Researcher: The target is the acetoacetate metabolism regulatory protein AtoC, from Euryarchaeota: MVKVLIAEDYLELLDFYKISLGYELLLAKDGDEALEMYIKHKPDIVLMDLKLPKKDGIEVTKEILKIDPDARIVAITAYGYLGPKALEVGAKDVIRKPFKISELNDLISKYAKKQN

The starting minibinder is: MIDEMIAEAERFANDPGLVQKVRDFGESFRILLEFFKGNLGDDPEEPLNPMNQRILRSVLRGRRELRRKVREARAAAAQ

Predicted starting complex, target first:
């Protein structure tokens, strides 16, 4: 089963993902949790909200990629001005909120690390 | 109903009388409502399936939390 790490600080949106997605989900509420969970669980893909409190998602993306250059990170943002920066630091793609679940599933299928 | 919730959330997100943190919370909730709206079918008479019923309960909790944060922010500003 594909392991998906989602970094999002808004609990009700995390609930939406939890209810709507059928993957093995790892849910992080801030950048420190996201990094810790990446190291411990080595998820197949990270869905990184760029607007996190305390530490922005671009910096967390850089930190994860420093530890694992093969990390598959898709940036999520309500605002497009952060998208180019996320790509510059190594995110595979950017998606704007809101989106259809089918679009998210397509991105996961496209970018997640292959599993047997 | 969901359009009315979106309009309310948008009003709070753009209210200059609310501190930025509360306005940001309103915008986050508005986006959640757009996710929910996009997950619904086109027929307003169609009953919600069990998944959307669970999502609606979470949405209503979020609405209650936003309204509470707005009330608290307004009370603090009135001191």
């Amino acid at each position: 089963m594909v392991k998906v790490l989602i970094a999002e600080d808004y609990l009700e949106l995390l609930d939406f993902y939890k209810i709507s997605l059928g993957y093995e989900l790892l849910l992080a509420k801030d950048g420190d949790e996201a990094l810790e969970m990446y190291i411990k669980h080595k998820p197949d893909i990270v869905l990184m909200d760029l607007k996190l409190p305390k530490k922005d998602g671009i910096e967390v993306t850089k930190e994860i990629l420093k530890i694992d250059p093969d990390a598959r990170i898709v940036a999520i943002t309500a605002y497009g001005y952060l998208g180019p920066k996320a790509l510059e630091v190594g995110a595979k793609d950017v998606i704007r909120k809101p989106f259809k679940i089918s679009e998210l599933n397509d991105l996961i299928s496209k970018y997640a690390k292959k599993q047997n | 109903m969901i359009d009315e919730m979106i309009a309310e959330a948008e009003r709070f997100a753009n209210d200059p009388g609310l501190v930025q943190k509360v306005r940001d919370f309103g915008e986050s909730f508005r986006i959640l409502l757009e996710f929910f709206k996009g997950n619904l079918g086109d027929d307003p008479e169609e009953p919600l399936n069990p998944m959307n019923q669970r999502i609606l309960r979470s949405v209503l909790r979020g609405r209650r939390e936003l309204r509470r944060k707005v009330r608290e922010a307004r009370a603090a500003a009135a001191q």

All structures and outcomes here are computed predictions, with no binding measurements behind them.

The first candidate changes the binder's isoleucine 31 to leucine, in helix 2, where it rests against target Lys97. Should it go into affinity maturation?

Modeller: No; it is predicted to undermine binding severely, and no reliable bound arrangement emerges. Leucine is the same size but branches farther from the backbone, so shape may matter here. The starting design remains the reference, the best so far, on which each candidate is built.

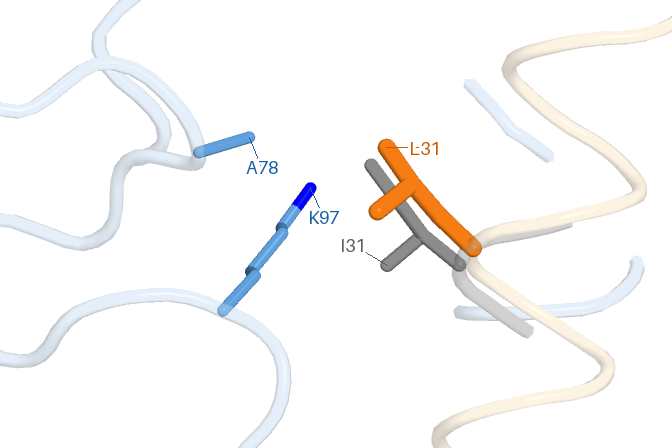
Isoleucine 31 to leucine, with the old side chain gray, the new one orange, and target Ala78 and Lys97 blue. Here and below, any dashes link polar atoms that lie close in one sampled model; a bond that most other predictions lack is treated as absent in the text.

Researcher: Also in helix 2, take phenylalanine 29 to asparagine with leucine 32 to isoleucine. Both original residues touch target Tyr10, and the leucine also meets Glu12, Leu13 and Phe16. Tighter, looser or the same?

Modeller: Much looser, by prediction, so the pair is dropped. The binder cannot be placed with confidence. Losing a ring and reshaping a central side chain could each spoil the fit, but their effects cannot be separated.

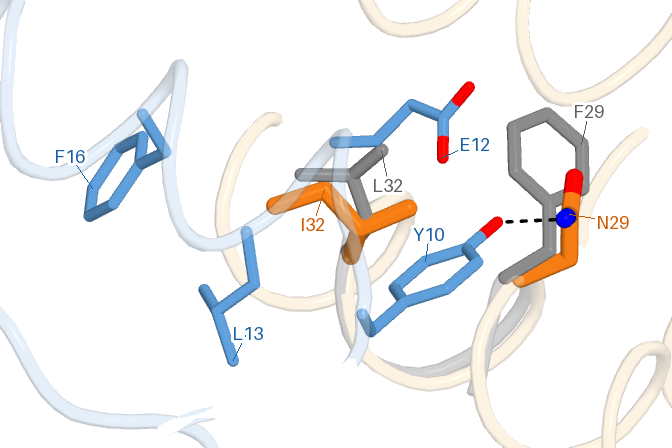
Phenylalanine 29 to asparagine and leucine 32 to isoleucine, with target Tyr10, Glu12, Leu13 and Phe16.

Researcher: With phenylalanine 29 to histidine alone, replacing the ring against target Tyr10, is binding tightened or loosened?

Modeller: Greatly tightened, by the look of the prediction. His29 still lies against target Tyr10 and now hydrogen-bonds to it, so a ring with polar atoms probably suits this tyrosine. Binder Ile31, Ser58 and Arg61 also gain packing against target Pro98, Asp15 and Glu12, respectively. This becomes the reference.

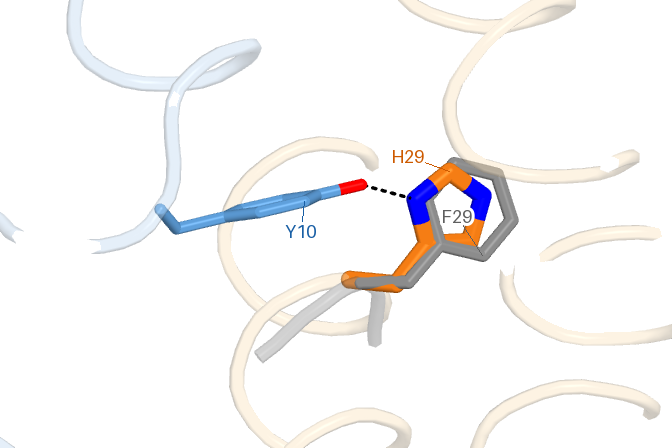
Phenylalanine 29 to histidine, beside target Tyr10.

Researcher: In helix 3, binder Ser58 hydrogen-bonds to target Asp15 and Glu12, including the latter's backbone. Should serine 58 to alanine go forward?

Modeller: It is optional; predicted binding is about the same. Ala58 gives up the hydrogen bonds and sits against target Glu12. Those bonds may add little because water can satisfy the same groups. The reference keeps serine.

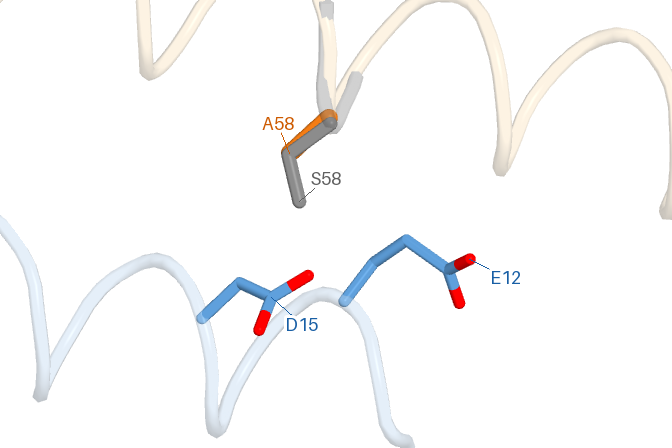
Serine 58 to alanine, with target Glu12 and Asp15.

Researcher: What is the verdict on leucine 32 to histidine with arginine 61 to tyrosine? The leucine sits among target Tyr10, Glu12, Leu13 and Phe16, while the arginine, in helix 3, forms salt bridges with Glu12 and Asp15.

Modeller: Far looser in the model, with no dependable complex, so neither is kept. A polar ring enters a largely hydrophobic site, and the target's acidic pair loses a positive partner. Either could be responsible.

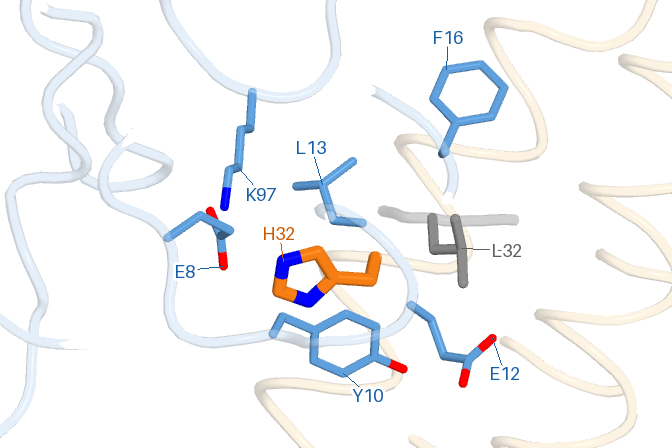
Leucine 32 to histidine, with target Tyr10, Glu12, Leu13 and Phe16.

Researcher: Binder Phe35, in helix 2, contacts target Leu13, Phe16, Lys97, Pro98 and Phe99. Binder Arg54, in helix 3, leans on target Ile19. Does phenylalanine 35 to tryptophan with arginine 54 to aspartate tighten or loosen binding?

Modeller: It loosens predicted binding sharply, and the reference stands. The binder's position becomes uncertain. Tryptophan may be too bulky, or aspartate too short and polar to cover target Ile19.

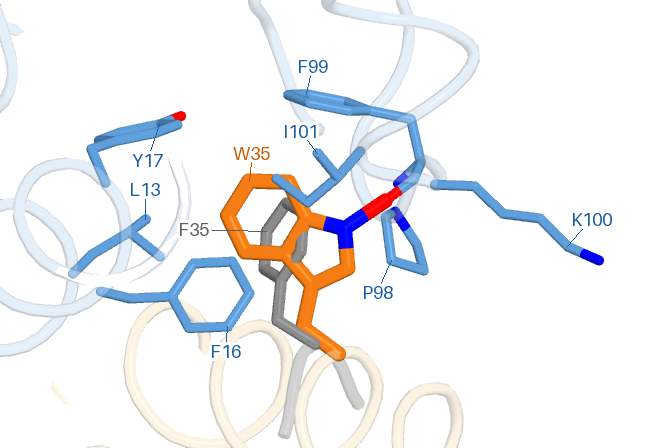
Phenylalanine 35 to tryptophan, among target Leu13, Phe16, Tyr17, Pro98 and Phe99.

Researcher: Should histidine 29 to methionine with leucine 32 to arginine enter maturation? These replace the hydrogen-bond partner of target Tyr10 and the side chain covering target Leu13 and Phe16.

Modeller: No; binding is expected to suffer badly, and no convincing pose appears. Burying arginine's charge is plausibly costly, and methionine cannot reproduce histidine's hydrogen bond, though neither effect is isolated.

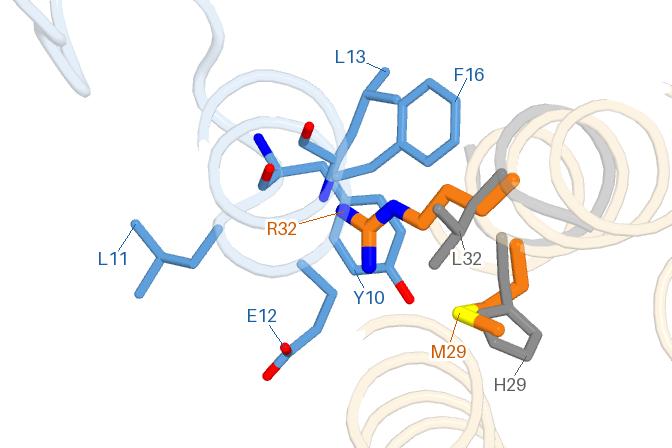
Histidine 29 to methionine and leucine 32 to arginine, laid onto the reference's pose beside target Tyr10, Glu12, Leu13 and Phe16.

Researcher: Give a verdict on phenylalanine 35 to tyrosine, where the ring lies between the target's Leu13 and Phe16 and its Lys97 to Phe99 loop.

Modeller: Looser, as computed, so phenylalanine stays. Tyr35 keeps most of the packing and hydrogen-bonds to the backbone of target Phe99, but leaves Lys97. Binder Asp24 gains a hydrogen bond to target Tyr79, while binder Ser58 loses packing against target Asp15. The new bonds may not repay the cost of fitting a hydroxyl into hydrophobic surroundings.

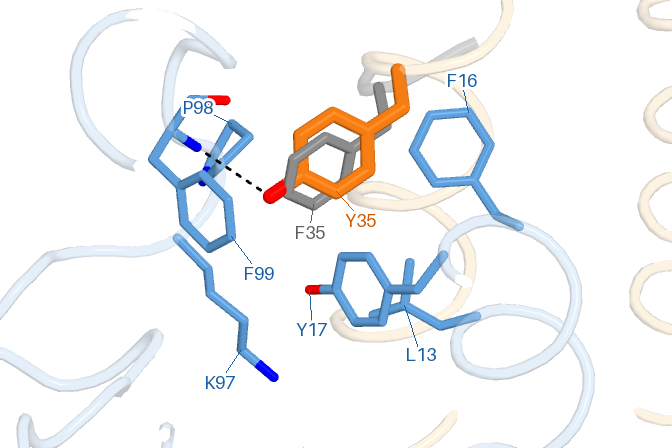
Phenylalanine 35 to tyrosine, with target Leu13, Phe16, Pro98 and Phe99.

Researcher: Binder Ser28, in helix 2, touches target Tyr10, and binder Ser58 bonds to target Glu12 and Asp15. With serine 28 to phenylalanine and serine 58 to arginine, is binding tightened or loosened?

Modeller: Heavily loosened, according to the prediction, and both are set aside. There is no trustworthy arrangement to inspect. Arginine would complement the target's acids in charge, but either large side chain might crowd a closely fitting surface.

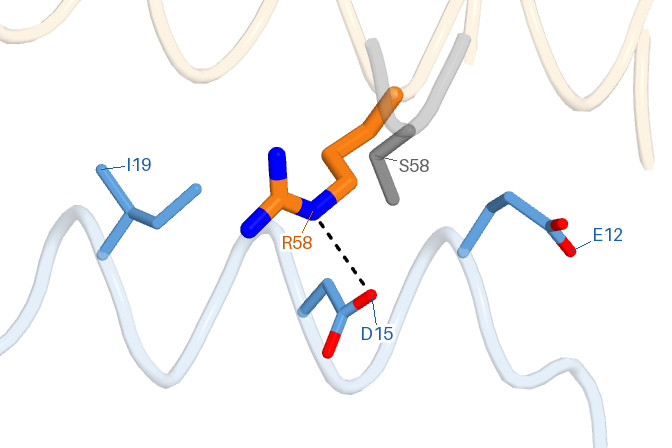
Serine 58 to arginine, with target Glu12, Asp15 and Ile19.

Researcher: Binder Gly62, in helix 3, only grazes target Tyr10 and Glu12. Does glycine 62 to lysine belong in the maturation round?

Modeller: No; modelled binding is much weaker, with no well-defined complex. Despite the nearby glutamate, there may simply be no room for a long side chain. Glycine stays.

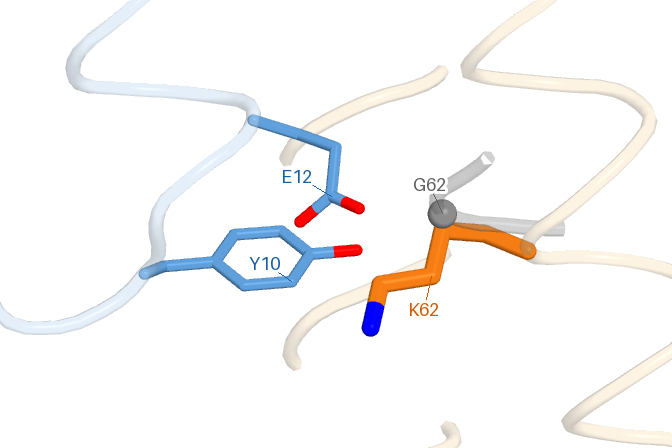
Glycine 62 to lysine, near target Tyr10 and Glu12.

Researcher: Consider phenylalanine 35 to methionine, replacing the ring that meets target Leu13, Phe16 and Lys97 to Phe99. Tighter, looser or the same?

Modeller: Tighter, by prediction. Met35 holds target Leu13, Phe16, Pro98 and Phe99, though not Lys97. Binder Asn39 now reaches target Phe16, while binder Ser58 and Arg61 lose some packing. A flexible hydrophobic chain probably settles into this site better than a rigid ring. Met35 joins His29 in the reference.

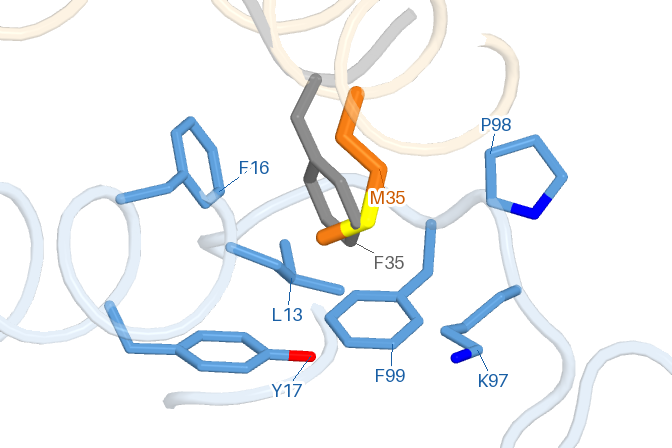
Phenylalanine 35 to methionine, among target Leu13, Phe16, Pro98 and Phe99.

Researcher: Does leucine 32 to glutamate tighten or loosen binding, at the position contacting target Tyr10, Glu12, Leu13 and Phe16?

Modeller: It loosens it greatly in the model, so leucine stays. Glu32 hydrogen-bonds to target Tyr10 and still touches Glu12, but loses Leu13 and Phe16. Binder His29, Ile31 and Asn39 also shed packing, although binder Gly38 and Asn39 gain hydrogen bonds to target Lys100 and Ile101. The likely trouble is trading hydrophobic contact for a negative charge beside another.

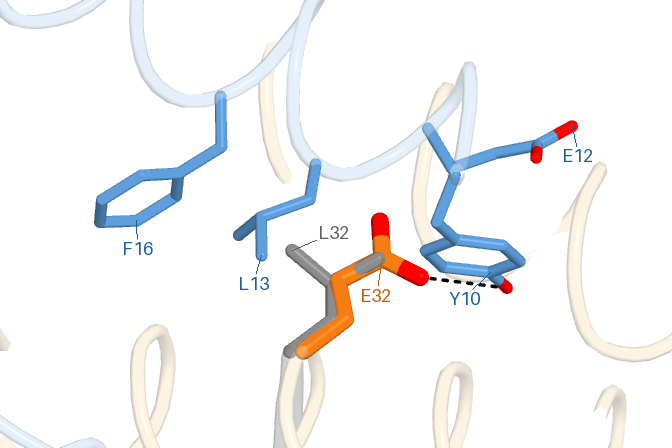
Leucine 32 to glutamate, with target Tyr10, Glu12, Leu13 and Phe16.

Researcher: Binder Asn39, in helix 2, rests on target Phe16. Should asparagine 39 to tyrosine go into maturation?

Modeller: Optional; computed binding seems unaffected. Tyr39 keeps target Phe16 and adds Ser20 and Ile101, and the contacts do not explain why that brings no benefit. The reference is unchanged.

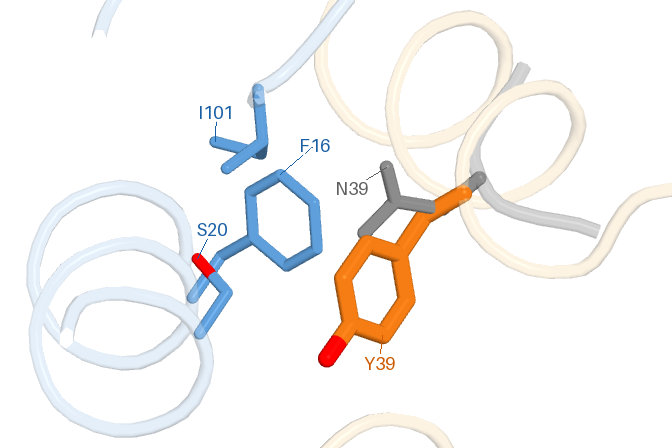
Asparagine 39 to tyrosine, with target Phe16, Ser20 and Ile101.

Researcher: What is the verdict on histidine 29 to valine with glutamate 34 to asparagine? The histidine bonds to target Tyr10, and the glutamate, also in helix 2, lies against target Pro98.

Modeller: Much looser, as predicted, and neither is retained. Asn34 still meets target Pro98, but Val29 hardly reaches target Tyr10. Binder Ile31 loses target Pro98 and binder Met35 loses target Leu13, while binder Asn39 picks up target Ile101. Losing the histidine's contacts is a plausible cause, but the other substitution may contribute.

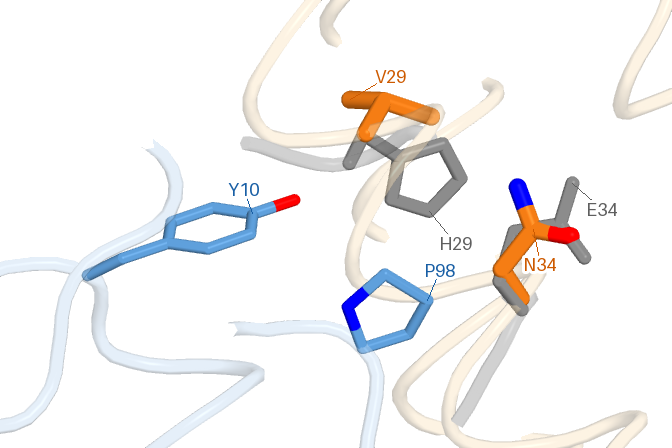
Histidine 29 to valine and glutamate 34 to asparagine, with target Tyr10 and Pro98.

Researcher: Binder Ser28 touches target Tyr10, and binder Ile31 covers target Lys97 and Pro98. With serine 28 to glutamate and isoleucine 31 to aspartate, is binding tightened or loosened?

Modeller: Loosened, by the look of the model, so the reference holds. Glu28 keeps target Tyr10 but approaches the target's acidic Glu8 and Asp9. Asp31 keeps target Lys97 but loses Pro98. Repulsion and lost packing may outweigh a new salt bridge from binder Asp24 to target Lys51 and a hydrogen bond from binder Glu27 to target Tyr79.

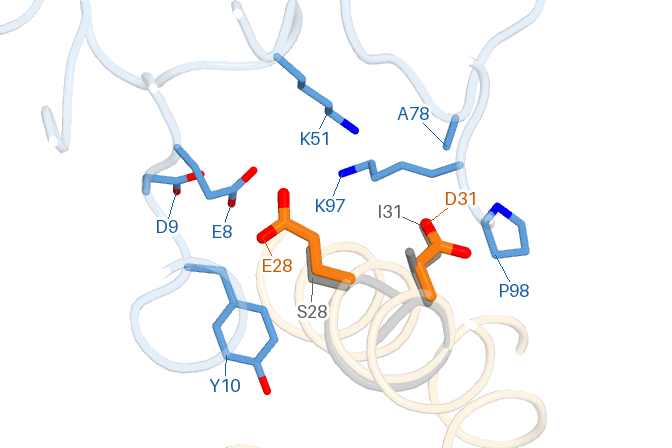
Serine 28 to glutamate and isoleucine 31 to aspartate, with target Glu8, Asp9, Tyr10, Lys97 and Pro98.

Researcher: Should asparagine 39 to leucine with serine 58 to valine go forward? In the reference, the asparagine touches target Phe16 and the serine hydrogen-bonds to target Asp15.

Modeller: Yes; the pair is predicted to boost binding and enters the reference. Leu39 lies against target Phe16, Val58 fits against target Glu12 and Asp15, and binder Arg61 regains packing with that glutamate. Leucine may suit the aromatic ring better, and valine may fill space without crowding, but neither can be credited alone.

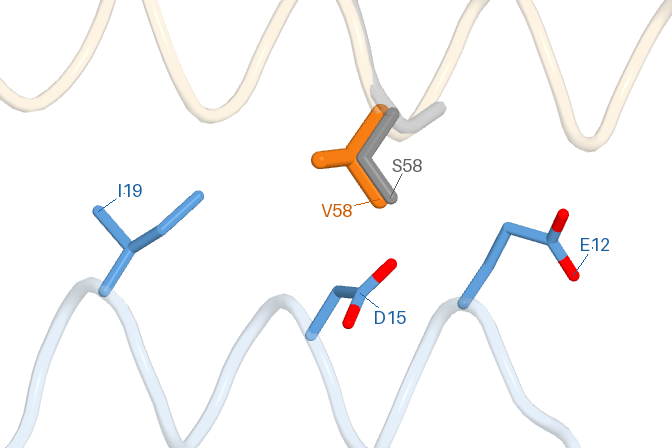
Serine 58 to valine, with target Glu12, Asp15 and Ile19.

Researcher: Which design ranks best overall?

Modeller: The one carrying His29, Met35, Leu39 and Val58, which has a confidently modelled interface and is predicted to bind far better than the start: MIDEMIAEAERFANDPGLVQKVRDFGESHRILLEMFKGLLGDDPEEPLNPMNQRILRVVLRGRRELRRKVREARAAAAQ

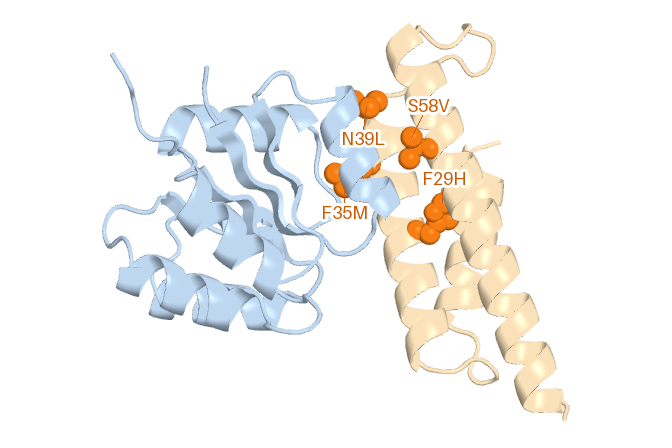
The final complex, with the target pale blue, the binder pale orange, and side chains that differ from the start as orange spheres.

Researcher: What does this target want from a binder?

Modeller: The predictions favor a hydrophobic center on binder helix 2. Leucine at 32 and flexible methionine at 35 cover target Leu13 and Phe16, with the methionine also reaching Tyr17, Pro98 and Phe99 in the final design. Beside them, they favor histidine at 29 to pack and hydrogen-bond with target Tyr10, and isoleucine at 31 against target Lys97 and Pro98. Leucine at 39 and compact valine at 58 are favored as a pair. On helix 3, the best design keeps Arg54 and Ile55 against target Ile19, and a positive Arg61 facing target Glu12 and Asp15.

On the binder, the predictions argue against charge at 32, tyrosine at 35, leucine at 31 and lysine at 62. On the weaker evidence of paired substitutions, they also disfavor acids at 28 and 31, and bulky side chains at 28 and 58. Extra hydrogen bonds are not expected to help when they come at the expense of the hydrophobic center.